# Mutating a minibinder against a Lachnospiraceae SseB domain protein

The target is an SseB protein N-terminal domain-containing protein from Lachnospiraceae, possibly one domain of it: MLKWQRKGRSISMSDYREKKNARLLMAIHGLQAEPNQQWEDRLMDALNHHTEFYVPMRTVGEGQERKPAFAVVEDKDHNHFYVLFTSQEKAKHWTKGLETHAVLSFHQVASMALGDPRISGFVINMNTENFILWRQFIVNCFHQNQAHLMGQDPVQVSDAIEFSDPVGDTKELEEALAEYMRDDQNVTAAYLVGARQNDKEFNVCIVSHVGSIQPSFSNISVLGRDFGGNTPLAVMSYQNKKAEDAVRDRMPFYRRPFVL

The starting design is an 84-residue minibinder: IKFFDPPNLTYKDENFSIYTVSGGEVLLILFLEKFGDEYYYNLTYFKGTKVKSFSKRSKDKKVLEEGIELFKKLAKENNLKLKL

The predicted pose of the binder on its target:
Amino acid sequence: MLKWQRKGRSISMSDYREKKNARLLMAIHGLQAEPNQQWEDRLMDALNHHTEFYVPMRTVGEGQERKPAFAVVEDKDHNHFYVLFTSQEKAKHWTKGLETHAVLSFHQVASMALGDPRISGFVINMNTENFILWRQFIVNCFHQNQAHLMGQDPVQVSDAIEFSDPVGDTKELEEALAEYMRDDQNVTAAYLVGARQNDKEFNVCIVSHVGSIQPSFSNISVLGRDFGGNTPLAVMSYQNKKAEDAVRDRMPFYRRPFVL
Amino acid sequence: IKFFDPPNLTYKDENFSIYTVSGGEVLLILFLEKFGDEYYYNLTYFKGTKVKSFSKRSKDKKVLEEGIELFKKLAKENNLKLKL
Repeated sequence: MLKWQRKGRSISMSDYREKKNARLLMAIHGLQAEPNQQWEDRLMDALNHHTEFYVPMRTVGEGQERKPAFAVVEDKDHNHFYVLFTSQEKAKHWTKGLETHAVLSFHQVASMALGDPRISGFVINMNTENFILWRQFIVNCFHQNQAHLMGQDPVQVSDAIEFSDPVGDTKELEEALAEYMRDDQNVTAAYLVGARQNDKEFNVCIVSHVGSIQPSFSNISVLGRDFGGNTPLAVMSYQNKKAEDAVRDRMPFYRRPFVL
Repeated sequence: IKFFDPPNLTYKDENFSIYTVSGGEVLLILFLEKFGDEYYYNLTYFKGTKVKSFSKRSKDKKVLEEGIELFKKLAKENNLKLKL
């Protein structure tokens, strides 16, 4: 059981999972209220990095032909959609408690859908949000350019940068980043510093990592937009030649505990 | 409520491939990807209604071979025929 002690409250894994799907729900509600590029970008990031769906399923067939099968709905044009839910309660309501479910990431259910040409997309939260993701949007999520994600950072770091203490009140940002990083095995430590470049002030999250920088850097960038207030956040690898200067005599705000 | 069983299929795109095989309450879905200088596999294994996943990302192209070998191993253990 994970515990977060900020207001003397305990946070369970159930509460943490609801928080993860809440980013998707927020983006869906934002798009339904006022479609724009910012909400679409947040939707794509949520799908790729934070979402765990409840997917109604059963076993069909007999003998050696028994296989897992997943619930679909059909629209008036005979397109078939997998039915995905952001909560167990929504899934149980729609199935009237008569079906089991798998808990799958967007990547897992999308892989299943792309492998089946009969599937035109997803409907998320049937009978509540009724949010449709079409097959091409799902493919676009898989084609998301790594350079595009890094280029969506508010600020790019150059050789003429000056480092300082963090800009503004970064307490909420550091807490959100640390909470995320506990679940990201690739992140071993992180520092937060302030920076000035070309008369612009911003913060830089310097990440010590193993293996791939993605999706870690993309997730950190999203949190920087959500919790950074009016101060942009850039993300930098600890392997960057400027990182030593940036972190000199500073403590990381996150360090993965020694395992074993 | 209508249910679809995923077909035994291969989906290929410039950047990724998906291989699906099923039978005997087992469904295996292998996702392979090249993105920039990194390689990734995800193998989703259903047995009945239970699901497990295996994944690894690396700059070493051999990680794709690890995913393929695990897919072949699980398919063989469950008497599933692989098509190419």

The site spans target strands, loops and helices. The binder's first strand pairs with the backbone of target Phe70 and Val72, a binder loop meets target Gln64 and Arg66, and hydrophobic side chains cover target Ser111, Met112 and Leu114.

All structures and outcomes here are computed predictions, untested by experiment. Each variant mutates the incumbent, the best binder so far.

## Asp13 to Phe

Loop residue Asp13, here mutated to Phe, hydrogen-bonds to target His143. With Phe in place, predicted binding falls. The ring only grazes target Val139, so it probably sacrifices a polar contact for little packing.

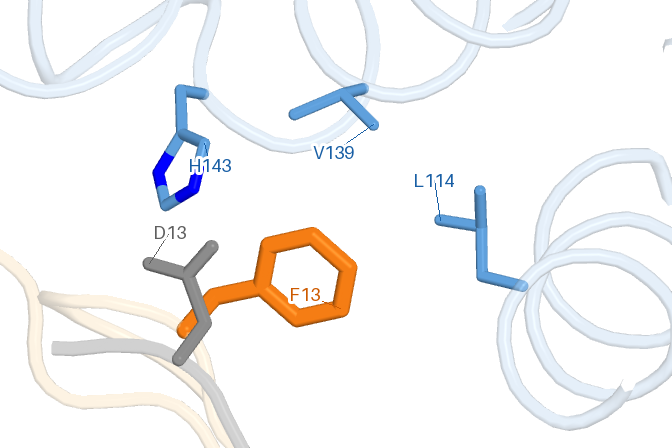
Asp13 to Phe, with the old side chain gray, the new one orange, and target Leu114, Val139 and His143 blue. Here and below, any dashes link polar atoms that lie close in one sampled model; the text counts only contacts that most of the models share.

## Ser22 to Ala and Arg57 to Met

Ser22 in strand 3 and Arg57 in strand 6 brush target Lys67 and Gln214, respectively. Mutating them yields a binder expected to grip less firmly than the incumbent. Ala22 rests against target Lys67 and Met57 skims target Leu149, while binder Phe46 loses target Met57. That loss may matter, but neither mutation is isolated.

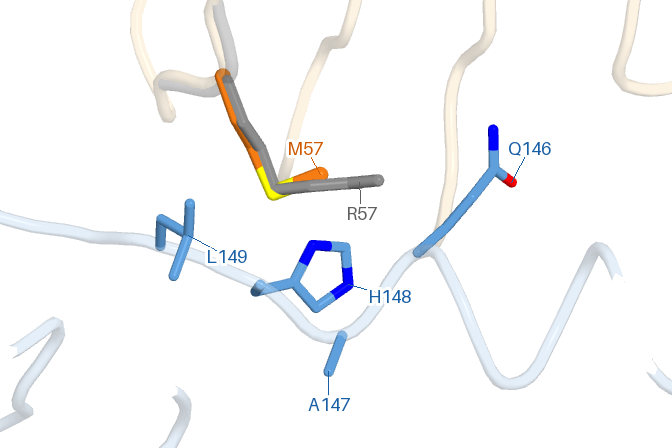
Arg57 to Met near target Gln146 through Leu149, with the old binder overlaid on the new pose.

## Phe4 to Met and Gly24 to Lys

Phe4, in strand 1, pairs with target Phe70 and lies against target Val72, His80, Arg118 and Ile119. Loop residue Gly24 shares a backbone hydrogen bond with target Gln64. Think of these mutations as a predicted upgrade, and both are carried forward. Met4 preserves the old contacts, while Lys24 adds packing against target Gln64 and a backbone bond to target Arg66. A better anchored loop is plausible, though either mutation could be responsible.

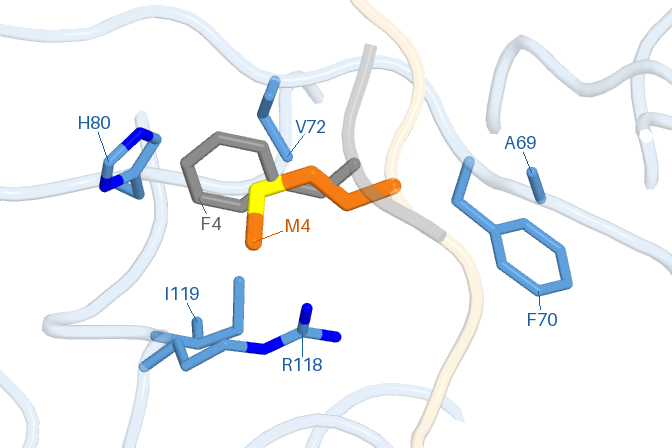
Phe4 to Met among target Phe70, Val72, His80, Arg118 and Ile119.

## Glu33 to Lys and Ser58 to Ala

Glu33, in strand 4, just reaches target Phe142; Ser58, in strand 6, has no lasting target partner. The modeled complex suggests that the pair leaves binding essentially unchanged, so the incumbent stays. Lys33 bonds to the backbone of target Phe142 and leans on target Gln146, while Ala58 remains unengaged. The added contacts bring no evident benefit.

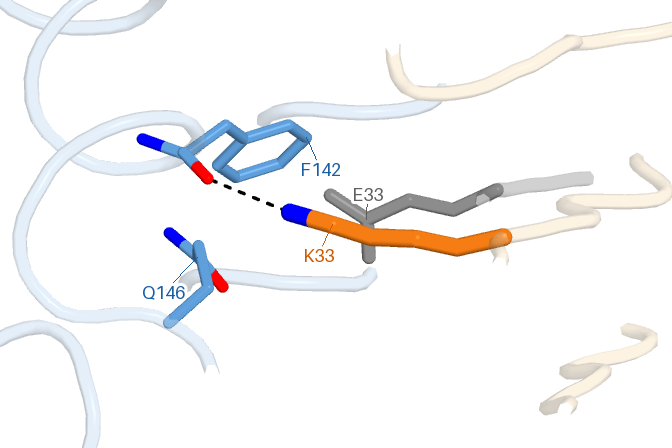
Glu33 to Lys beside target Phe142 and Gln146.

## Phe3 to Gln and Glu25 to Asp

Phe3, in strand 1, nestles among target Met57, Arg58, Ala69, Phe70, Ala71 and Glu99. Loop residue Glu25 holds target Arg66 through a backbone bond and a salt bridge. These mutations are predicted to make the binder far inferior to the incumbent. It cannot be placed reliably, leaving the new contacts unknown. Replacing a well-packed ring with a polar amide seems the likelier cause, although shortening Glu25 could contribute.

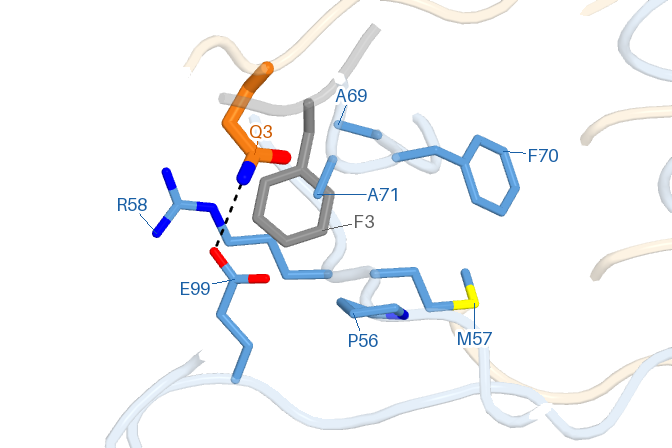
Phe3 to Gln with target Met57, Arg58, Phe70 and Glu99.

## Tyr11 to His and Phe35 to Met

Tyr11, in strand 2, lightly touches target Leu114, Gly115 and Arg135; Phe35, in strand 4, lies against target Gln146. With both mutations in place, modeled binding drops. His11 skims target Leu114 and Gly115, and Met35 only grazes target Asn145, Gln146 and Leu149. Losing either large ring may reduce useful surface coverage.

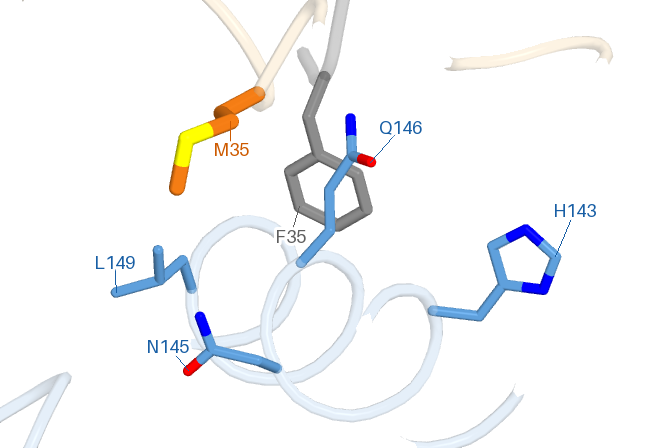
Phe35 to Met near target Asn145, Gln146 and Leu149.

## Phe3 to Trp

Trp enlarges the ring that sits between target Met57, Arg58 and the Ala69 to Ala71 stretch. This yields a binder with a weaker predicted grip than the incumbent. Trp3 retains every partner and adds target Pro56, but binder Ile1 loses target Thr95. The extra bulk may disturb the binder's N-terminus.

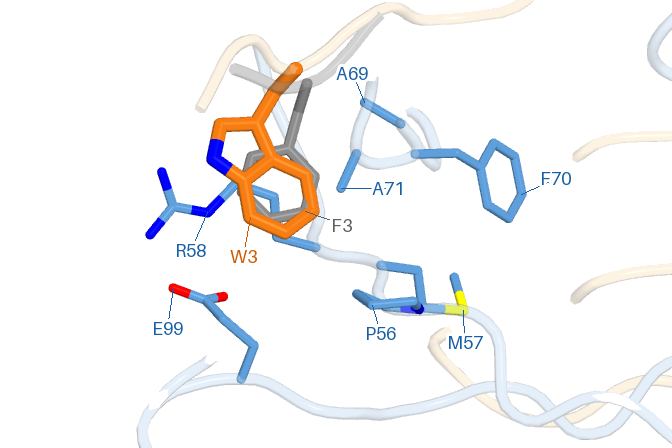
Phe3 to Trp among target Pro56, Met57, Arg58 and Phe70.

## Asp5 to Ala and Thr49 to Leu

Both positions lie in loops. Asp5 touches target Val60, Lys67 and Ala69, forms a salt bridge with that lysine, and makes a backbone hydrogen bond to target Arg118. Thr49 meets target Met57 and Thr100. The pair counts as an upgrade to computed binding and joins the incumbent. Ala5 gives up the salt bridge and target Val60, Leu49 adds target Arg58, and binder Ser53 gains a hydrogen bond to target Gln108. Broader nonpolar packing may outweigh the lost charge pair, but the credit cannot be divided.

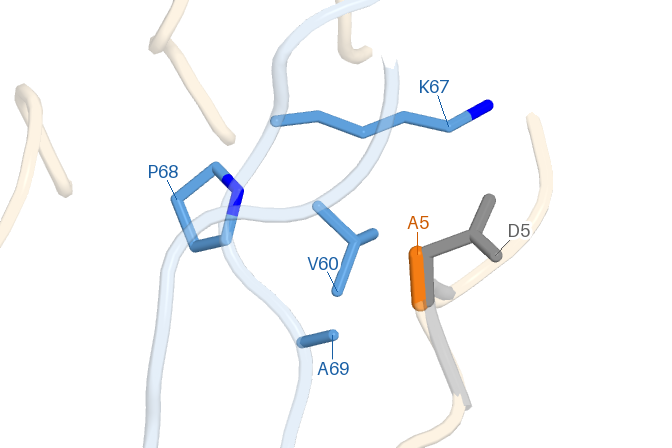
Asp5 to Ala beside target Val60, Lys67 and Ala69.

## Arg57 to Tyr

Arg57 now has only glancing contact with target Gln146. The modeled complex suggests that Tyr loosens binding relative to the incumbent. The ring merely brushes target Leu149, and such sparse contacts do not explain the decline.

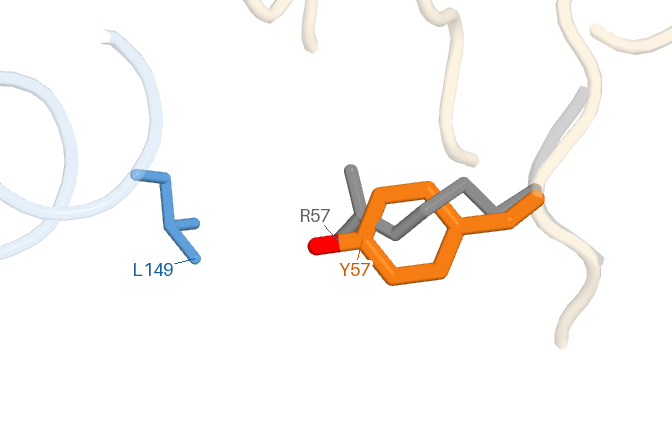
Arg57 to Tyr near target Leu149, with the old binder overlaid on the new pose.

## Ile1 to Met and Phe3 to Trp

Ile1 rests on target Trp94 and Thr95, and Phe3 occupies its site around target Met57 and Phe70. In predicted binding, this variant is on par with the incumbent, which stays. Met1 contacts target Val73 and Trp94; Trp3 gains target Pro56 and loses target Glu99. Flexible Met may accommodate the larger ring, although the incumbent has also changed since Trp was tried alone.

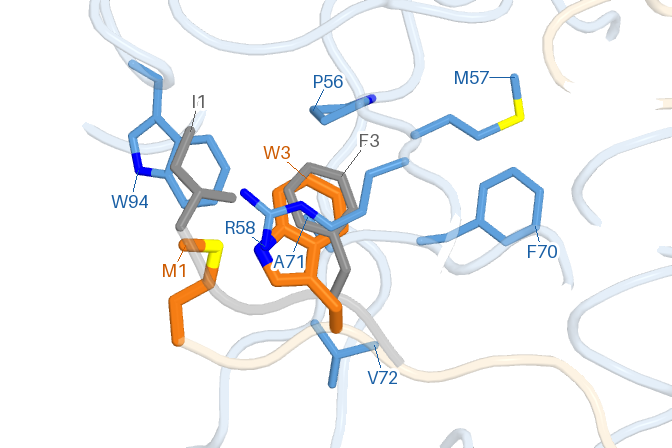
Phe3 to Trp and Ile1 to Met with target Pro56, Met57, Phe70 and Trp94.

## Leu9 to Tyr

Leu9, in strand 2, sits against target Pro117. With Tyr in place, predicted binding rises, and this variant becomes the incumbent. Tyr9 covers target Gly115 as well as Pro117, probably because a flat ring suits a surface of glycine and proline. Binder Asp13 also regains its bond to target His143.

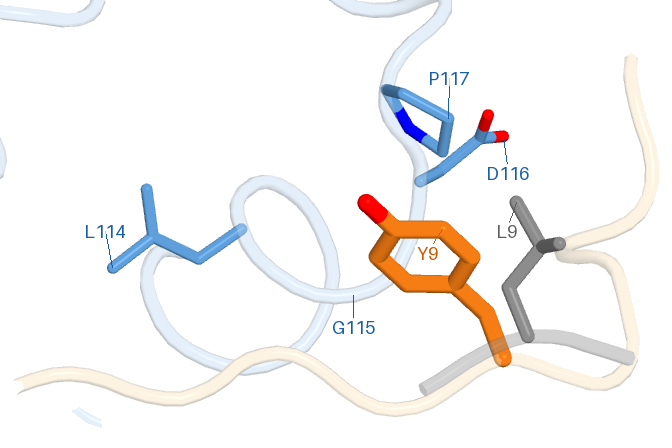
Leu9 to Tyr beside target Gly115, Asp116 and Pro117.

## Glu33 to Gln and Ser55 to Lys

Glu33 now touches and hydrogen-bonds to target Gln146; Ser55, in strand 6, makes no persistent target contact. The mutations yield a binder expected to grip about as firmly as the incumbent, and neither is kept. Gln33 bonds instead to the backbone of target Phe142, apparently an even trade, while Lys55 finds no partner.

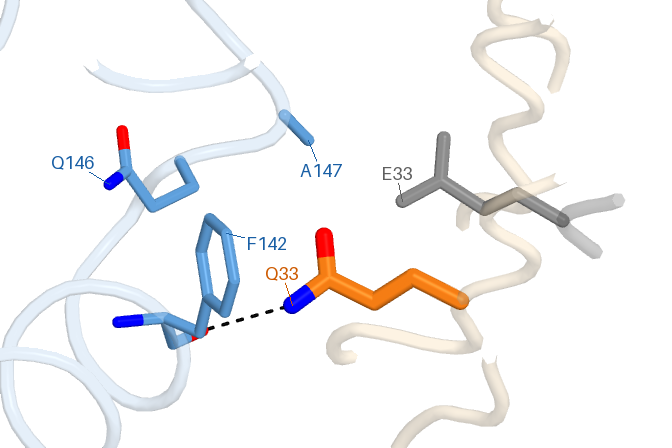
Glu33 to Gln with target Phe142, Gln146 and Ala147.

## Ile18 to Ala and Phe31 to Tyr

Ile18, in strand 3, presses against target Ser111 and Leu114, and Phe31, in strand 4, against target His107. Think of this pair as a large downgrade to predicted binding. Ala18 loses steady contact, Tyr31 shifts to target Leu114 and Phe142, and binder Pro6, Tyr11 and Asp13 each lose a partner. Truncation probably leaves a hollow over the target helix, though the added hydroxyl may share the blame.

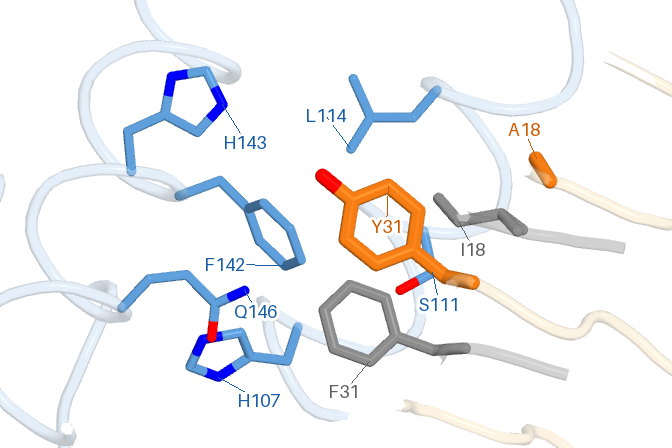
Phe31 to Tyr and Ile18 to Ala with target His107, Ser111, Leu114 and Phe142.

## Glu33 to Gln and Ser53 to Gly

Glu33 hydrogen-bonds to target Gln146, and Ser53, in strand 6, to target Gln108. The modeled complex suggests no real change in binding, so the incumbent stands. Gln33 again finds the backbone of target Phe142, while Gly53 scarcely reaches target Gln108. The serine's bond appears dispensable.

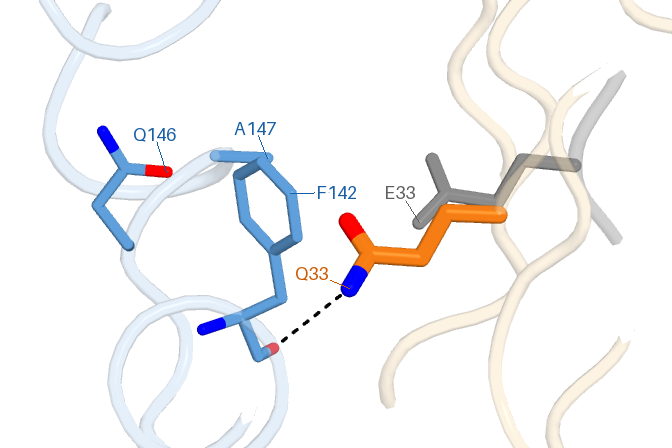
Glu33 to Gln near target Phe142 and Gln146.

## Arg57 to Leu

Arg57 grazes target Leu149 in this incumbent. Leu is predicted to leave binding on par and is not adopted. It settles against target His148, while binder Phe35 loses target Ala147 and Met150, so the gain and losses may cancel.

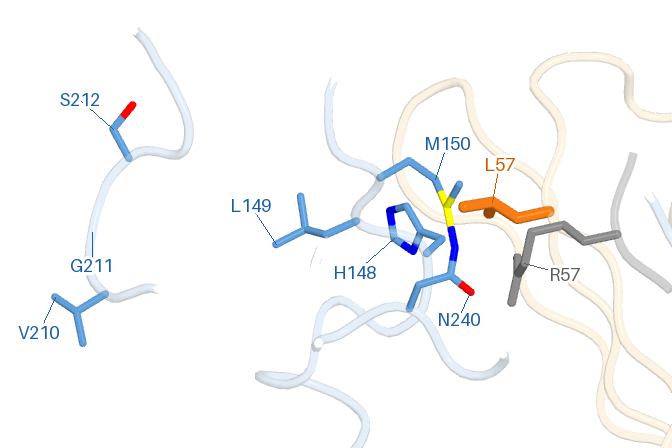
Arg57 to Leu near target His148, Leu149 and Met150.

## Glu25 to Asp and Glu33 to Gln

Glu25 engages target Arg66 through packing, a backbone bond and a salt bridge; Glu33 bonds to target Gln146. With both mutations in place, computed binding stays level, and the incumbent remains. Asp25 loses only the packing, and Gln33 switches to target Phe142. This tolerance of Asp suggests that Phe3 to Gln drives the steep decline of that earlier pair.

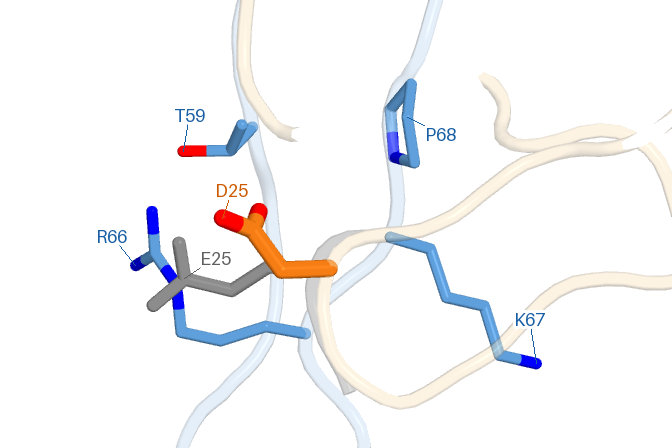
Glu25 to Asp beside target Thr59, Arg66 and Lys67.

## What the target wants from a binder

The best design combines Phe4 to Met, Asp5 to Ala, Leu9 to Tyr, Gly24 to Lys and Thr49 to Leu: IKFMAPPNYTYKDENFSIYTVSGKEVLLILFLEKFGDEYYYNLTYFKGLKVKSFSKRSKDKKVLEEGIELFKKLAKENNLKLKL

Its interface is modeled confidently, and its predicted binding is far better than that of the starting design.

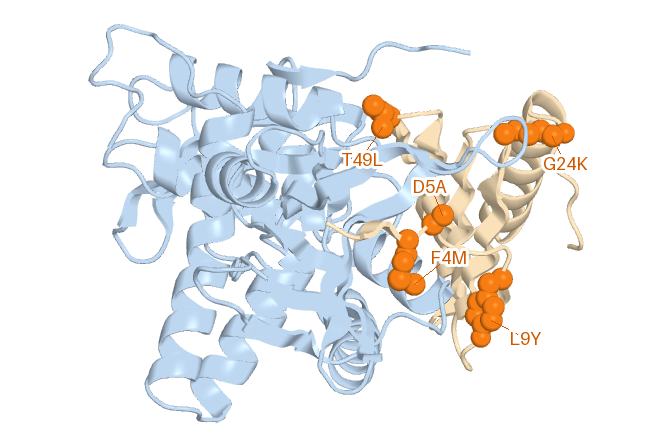
The final complex, with the target pale blue, the binder pale orange and the mutated side chains as orange spheres.

The predictions favor backbone pairing from binder positions 2, 4, 24 and 25, supported by close hydrophobic packing. They prefer Phe at 3, Tyr at 9 over target Gly115 and Pro117, and Ile18 with Phe31 against the target helix. Met4 with Lys24, and Ala5 with Leu49, are favored as pairs. Either acidic residue appears to serve at 25, facing target Arg66.

They disfavor a polar residue at 3, Trp there on its own, Phe at 13, Ala18 with Tyr31, and replacing Tyr11 and Phe35 together. Variants at binder positions 33, 53, 55, 57 and 58 bring no predicted gain, and Tyr at 57 is best avoided.